The target is a carboxypeptidase regulatory-like domain-containing protein from Pseudomonadota.

Target sequence: MTAGRRSLACGLAVIIGGLSTPALAHEPILKCVLLDPATVRCRGGYAEGETAQGERLEVIDHADRRLMAGKLGKDGTLTFVRPKGPYYVLFDVGPGHQAIVEHDEISLPRASDRARWVRK

Starting nanobody, numbered sequentially along the chain: EVQLLESGGGEVQPGGSLRLSCAASGFTVSSYRMSWYRQAPGKQREWVSVITTSGSTYYAESVKGRFTISRDNAKNTLYLQMSSLRAEDTAVYYCARRNYGSSDSGSHSWGQGTLVTVKP

Backbone model:
């Protein structure tokens, strides 16, 4: 004679589809202006307002060849000579976390914003 | 697995038109800078065109006004519409995805290429 047993198992929460979330990385923000016809200044930062001092920017032509790279300064900016041909500026802090500014988005700053860009 | 598969190449008369396609799998085309490159016999591979994640398009000077890059996000496919073709456009055309990452400066994922021959 086999008696049936009711087993009450406490259900463990079954995690279905174990997608790991990426490490908490701040989303990069990049803005660039012309200081004059030959000079570009870019400011990098993060969506939560942190500065990106010491982070790398790359200036890249449209054939994806690197023209230069530099690090953002204490004010979160990098200044460089405007390339003669088409280019973009890349702020890359990891897979899925990039900010890009295309050369034709880069113009003189608005008059109301100029003081934030032209510092000594 | 990232895969890029070009098609639409063939023979064409000078002044003619072709549309190249690049079917992508393993990633979302609109999430990356997507480019066309070409390589003529005995020459280095050269950049032709790019469409950015925001949809802005840029062209090499030699093809500007004759070629149009586009994408169809529902089909996850990149296109190159070529018109006013010339003998110097004869090449193997490659679809490319710009890769990103802290160590990934300048690398791409490439398709196998499709041959375009413009008869003299």

All structures and binding effects here are model predictions, so experiments might show something different.

If we make His108→Asn in the binder's CDR3, do we lose affinity? No, predicted affinity is about the same, and the starting design remains the current lead. His108 hydrogen-bonds to the target's Asp64 and rests against it, whereas the smaller asparagine only grazes it. This suggests that the histidine's contact contributes little.

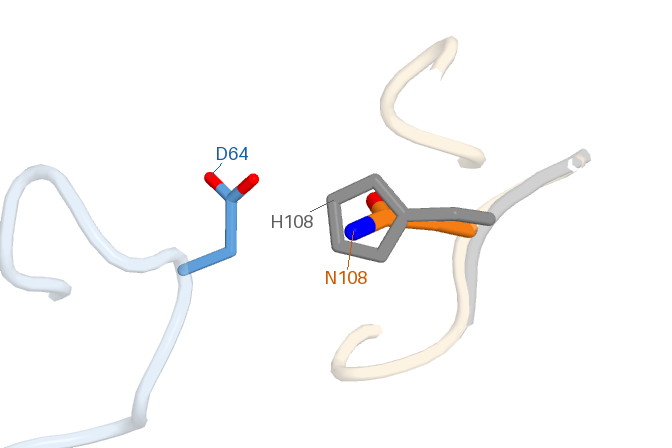
His108→Asn beside target Asp64, with the old side chain in gray, the new one in orange and the target in blue. Each close-up shows one of several predicted models, with close polar atoms joined by dashes; a bond that most other predictions lack is treated as absent in the text.

Does Tyr100→Val tend to improve or spoil binding? It is predicted to spoil it. This CDR3 tyrosine lies across the target's Leu90, Gln98 and Ile100, all on strands, while valine reaches only Gln98. Valine is hydrophobic but probably too short to cover the patch. The hydrogen bond from binder Tyr58 to target Asp104 also disappears.

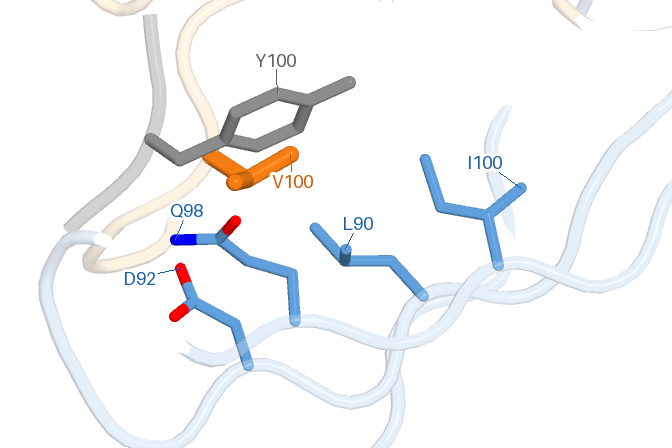
Tyr100→Val with target Leu90, Asp92, Gln98 and Ile100.

Imagine a variant that differs from the current lead only by Arg98→His. How would its affinity compare? Its predicted affinity is lower. Arg98, in CDR3, lies against the target's Asp64, forms a salt bridge with it and hydrogen-bonds to target Tyr88. The variant cannot be placed reliably, so its contacts are unknown, but a shorter, mostly neutral histidine would struggle to keep those bonds.

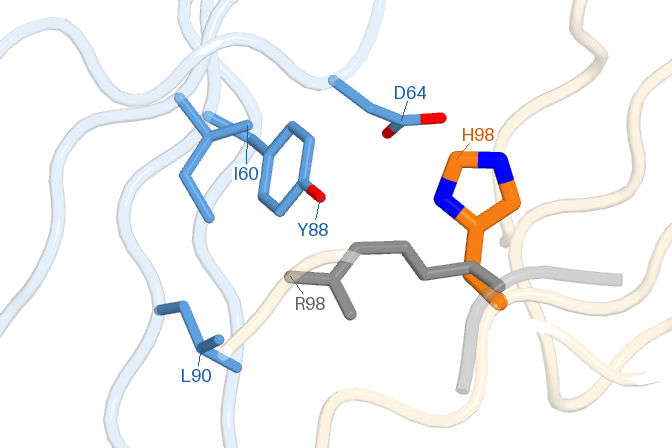
Arg98→His with target Ile60, Asp64, Tyr88 and Leu90.

What consequence does Tyr58→Gln have for binding? Modelled binding becomes weaker. The CDR2 tyrosine sits against the target's His62 and His103 and hydrogen-bonds to its Asp104. Glutamine instead touches target Pro86. Binder Arg33 gains a salt bridge to target Asp64, which apparently does not make up for the tyrosine's lost contacts.

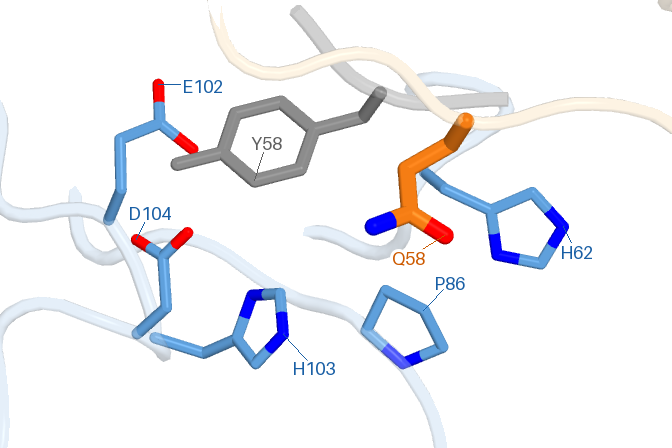
Tyr58→Gln with target His62, Pro86, His103 and Asp104.

Does Thr52→Ser do anything to binding at all? Yes, it strengthens predicted binding, and this variant becomes the current lead. Thr52, in CDR2, presses against the target's Glu102, while serine, one methyl group smaller, hardly reaches it. The contacts do not explain the gain.

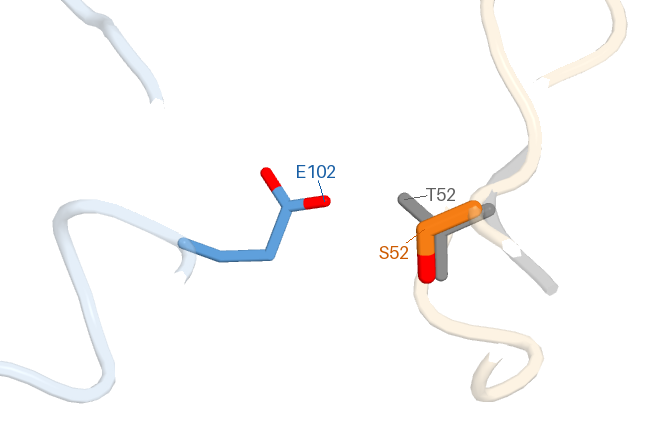
Thr52→Ser beside target Glu102.

Does Tyr100→Ser confer improved recognition of the target? No, predicted recognition worsens. In the current lead the ring covers target Leu90, Asp92 and Gln98, and serine trades that for a hydrogen bond to the backbone of target Gly94. Binder Tyr32 and Ser52 gain hydrogen bonds, but framework residues Tyr37 and Trp47 lose theirs to the target backbone at Ala63 and His62. Together with the valine result, this suggests that position 100 needs a large side chain.

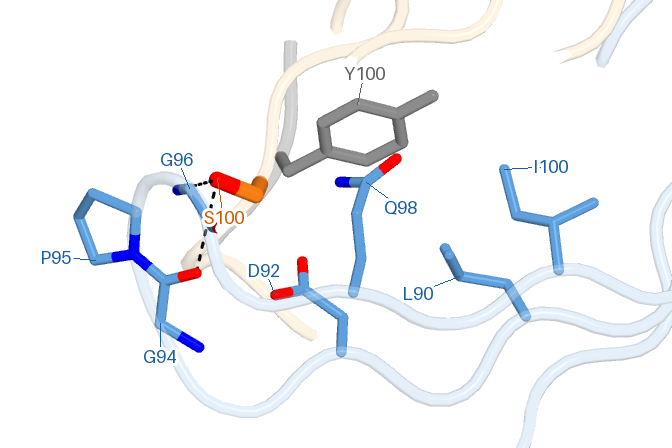
Tyr100→Ser with target Leu90, Asp92, Gly94 and Gln98.

If we make Ser52→Tyr, do we lose affinity? Yes, predicted affinity falls sharply. Where serine only skims target Glu102, tyrosine hydrogen-bonds to the target's Tyr88 and lies against Tyr88, Leu90 and Ile100. The binder shifts, however, bringing its Ser31 and Tyr32 onto target Pro95, and its Arg33 loses both the salt bridge to target Glu102 and its contacts with Tyr88 and Ile100. The bulky ring seems to displace interactions worth more than those it adds.

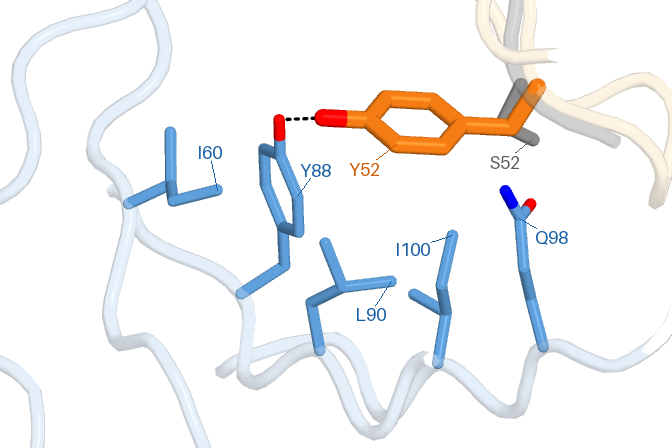
Ser52→Tyr, with the old binder laid onto the new pose, among target Tyr88, Leu90 and Ile100.

Would Ser56→Arg/Ser107→Arg tend to improve or spoil binding? The pair is predicted to improve it, and both swaps join Ser52 in the current lead. Neither serine makes lasting contact with the target. Arg56, in CDR2, rests on the target's Glu102 and Glu105 and forms salt bridges with its Asp104 and Glu105. Arg107, in CDR3, meets target Asp64, although it also approaches the positive charge of target Arg66. Binder Arg33 loses contact with target Ile100, and binder Tyr37 its hydrogen bond to Asp64. Long cationic side chains plausibly suit these acidic sites, but neither swap can be credited alone.

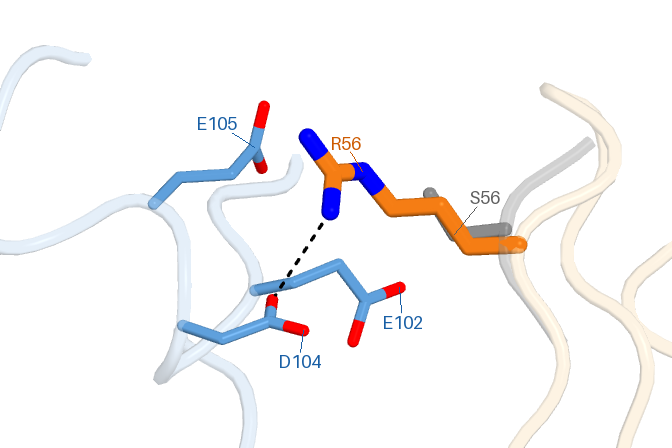
Ser56→Arg with target Glu102, Asp104 and Glu105.

Suppose the current lead is changed only by Arg33→Tyr/Tyr58→Phe. How would its affinity compare? Computed affinity is far lower, and no dependable bound arrangement emerges. The first swap removes the CDR1 charge that pairs with target Glu102, and the second removes the hydroxyl suited to bonding with target Asp104. Either loss, or both, could be responsible.

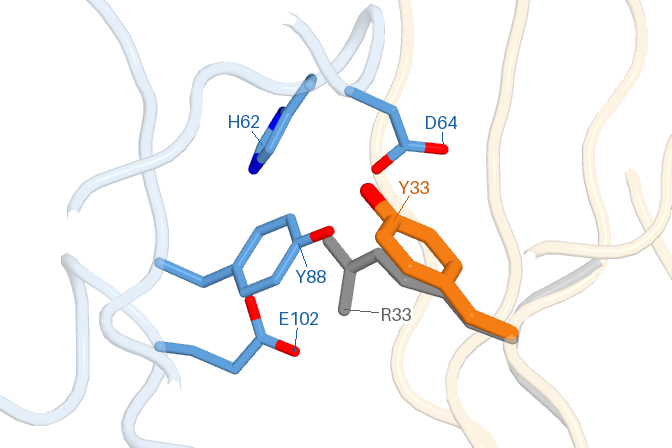
Arg33→Tyr, with the variant laid onto the earlier design's pose, near target His62, Asp64, Tyr88 and Glu102.

What does Tyr58→Gly mean for binding? Predicted binding becomes much weaker. In the current lead, Tyr58 spans the target's His62, Glu102, His103 and Asp104, hydrogen-bonding to the last. Glycine has no side chain and keeps only a faint contact with His62, which likely leaves this surface uncovered. Binder Tyr37 and Arg56 pick up contacts, while the binder's own Asp104 comes near the similarly charged Glu58 of the target.

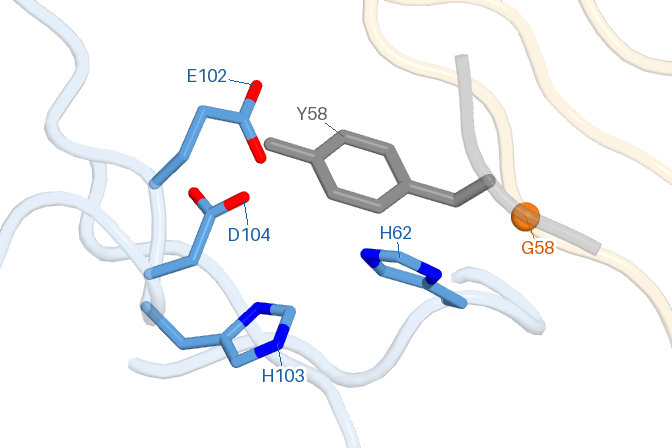
Tyr58→Gly with target His62, Glu102, His103 and Asp104.

Does Tyr58→Arg affect binding at all? Yes, it greatly weakens predicted binding. Arginine might seem a match for the target's Glu102 and Asp104, both of which the tyrosine touches, yet the variant has no trustworthy placement on the target. With glutamine and glycine also faring worse, the site appears to favor a broad aromatic ring over polarity or charge alone.

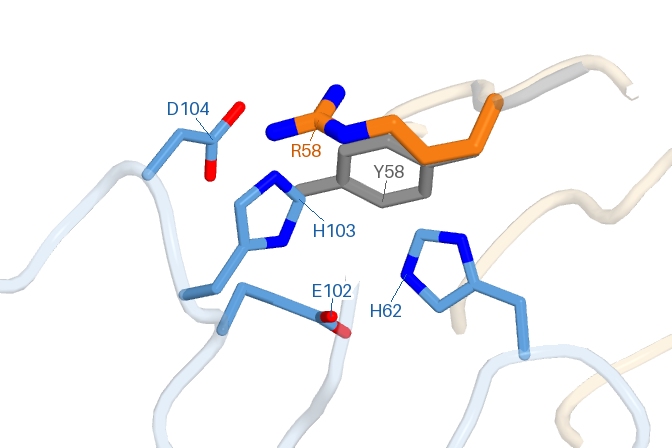
Tyr58→Arg, with the variant laid onto the earlier design's pose, near target His62, Glu102, His103 and Asp104.

Does Thr53→Pro/Arg56→Lys improve recognition of the target? No, modelled recognition is far worse. Lysine keeps the salt bridge to target Asp104 and still touches Glu105, but lacks arginine's bridge to Glu105 and its contact with Glu102. Binder Arg33 regains contact with target Ile100. Neither residue at binder position 53 steadily engages the target, though proline could strain the CDR2 backbone. The effects of the two swaps cannot be separated.

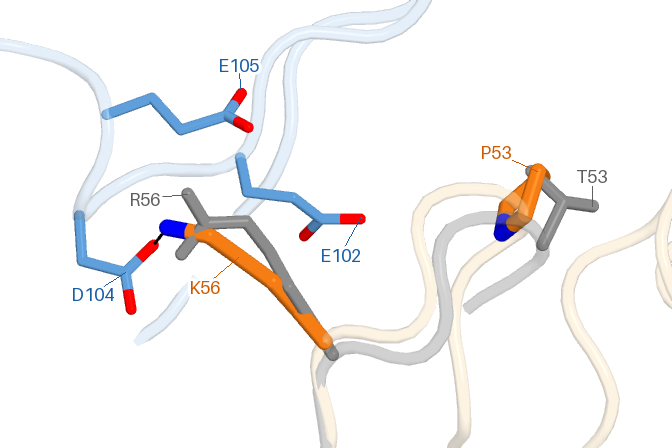
Thr53→Pro/Arg56→Lys with target Glu102, Asp104 and Glu105.

If we make Arg107→Lys, is affinity lost? No, predicted affinity is roughly kept, and the current lead retains arginine. Arg107 leans on target Asp64 close to target Arg66, whereas lysine hydrogen-bonds to the Asp64 backbone. Either long, positive side chain seems acceptable here.

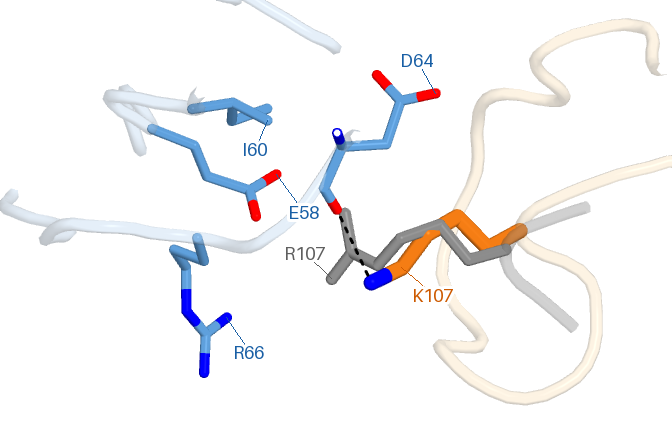
Arg107→Lys with target Glu58, Ile60, Asp64 and Arg66.

Is Arg33→Met/Arg98→Phe likely to improve or spoil binding? It is predicted to spoil it badly, leaving the binder's position uncertain. In the current lead, Arg33 pairs with target Glu102 and Arg98 with target Asp64, and both contact target Tyr88. Methionine and phenylalanine offer bulk but cannot form salt bridges. That is a likely cause, although each swap's share is unknown.

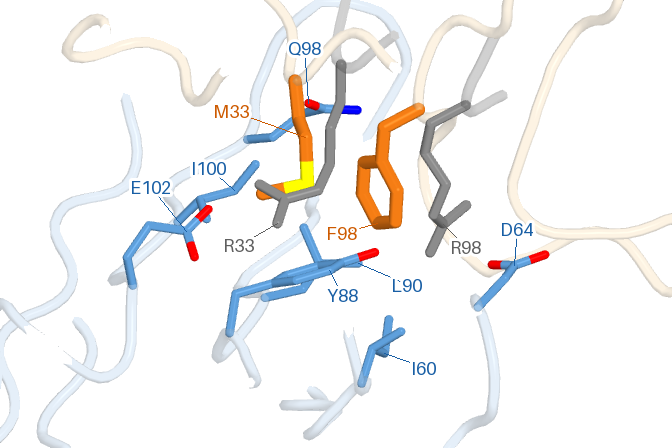
Arg33→Met/Arg98→Phe with target Asp64, Tyr88, Glu102 and their neighbors.

Picture a variant that differs from the current lead only by Ser52→Thr. How would its affinity compare? Its predicted affinity is higher, and it becomes the current lead. Both residues only brush target Glu102, and binder Arg56 stops resting on that glutamate, so the contacts offer no clear explanation. The opposite swap is favored before Arg56 and Arg107 are present, so the preference may depend on context or reflect variability in the predictions.

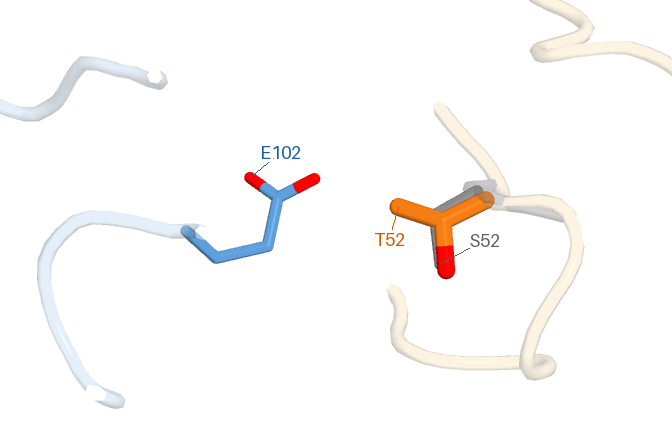
Ser52→Thr beside target Glu102.

What consequence does Arg33→Lys have for binding? Predicted binding becomes much weaker, with no convincing bound arrangement. Arg33 lies against target Tyr88 while forming a salt bridge with target Glu102. Lysine preserves the charge, so the loss suggests that arginine's reach and flat guanidinium group matter too.

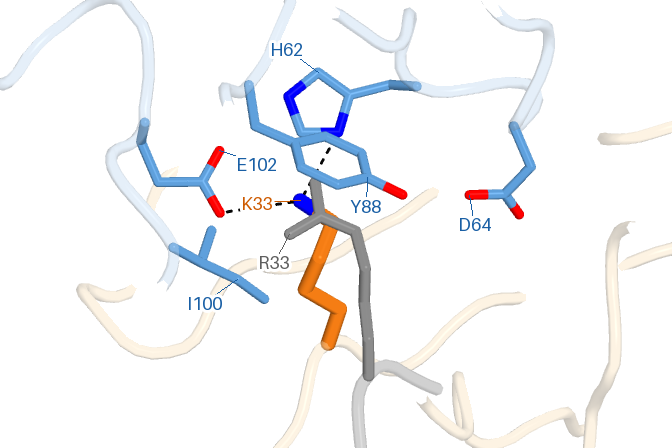
Arg33→Lys with target Tyr88, Ile100, Glu102 and their neighbors.

The best design overall carries Ser56→Arg/Ser107→Arg, with position 52 back at its original threonine. It ranks far above the starting design in predicted binding, and its interface is modelled with confidence.

Final sequence: EVQLLESGGGEVQPGGSLRLSCAASGFTVSSYRMSWYRQAPGKQREWVSVITTSGRTYYAESVKGRFTISRDNAKNTLYLQMSSLRAEDTAVYYCARRNYGSSDSGRHSWGQGTLVTVKP

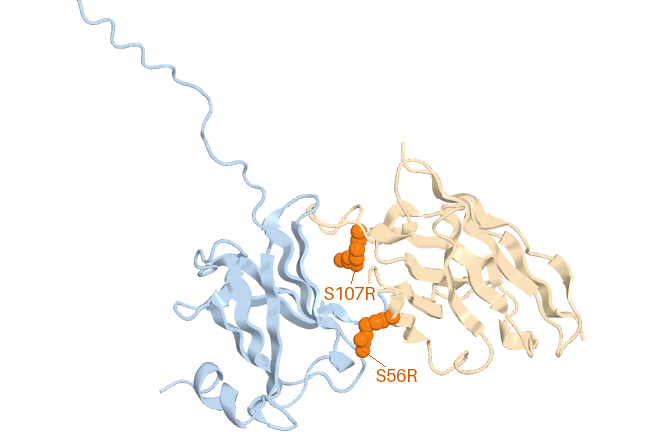
The whole final complex, with the target in pale blue, the binder in pale orange and the side chains that differ from the start as orange spheres.

Against this target, the predictions favor arginines facing the acidic residues and tyrosines covering the surfaces beside them. Binder Arg33 and Arg98 pair with the target's Glu102 and Asp64, and both engage its Tyr88. Binder Tyr58 covers target His62 and the stretch from Glu102 to Asp104, while binder Tyr100 covers target Leu90, Gln98 and Ile100. The framework's Tyr37 and Trp47 hold the target backbone at Ala63 and His62, though no swap tests them.

Around this core, the predictions favor adding binder Arg56 and Arg107 together, near target Asp104 and Asp64 respectively. The binder tolerates lysine at 107 and asparagine at 108, and does best with a small serine or threonine at 52. The changes to avoid are a bulky ring at 52, small side chains at 100, loss of the ring at 58, proline at 53 combined with lysine at 56, and replacement of Arg98 or Arg33, the latter even by lysine.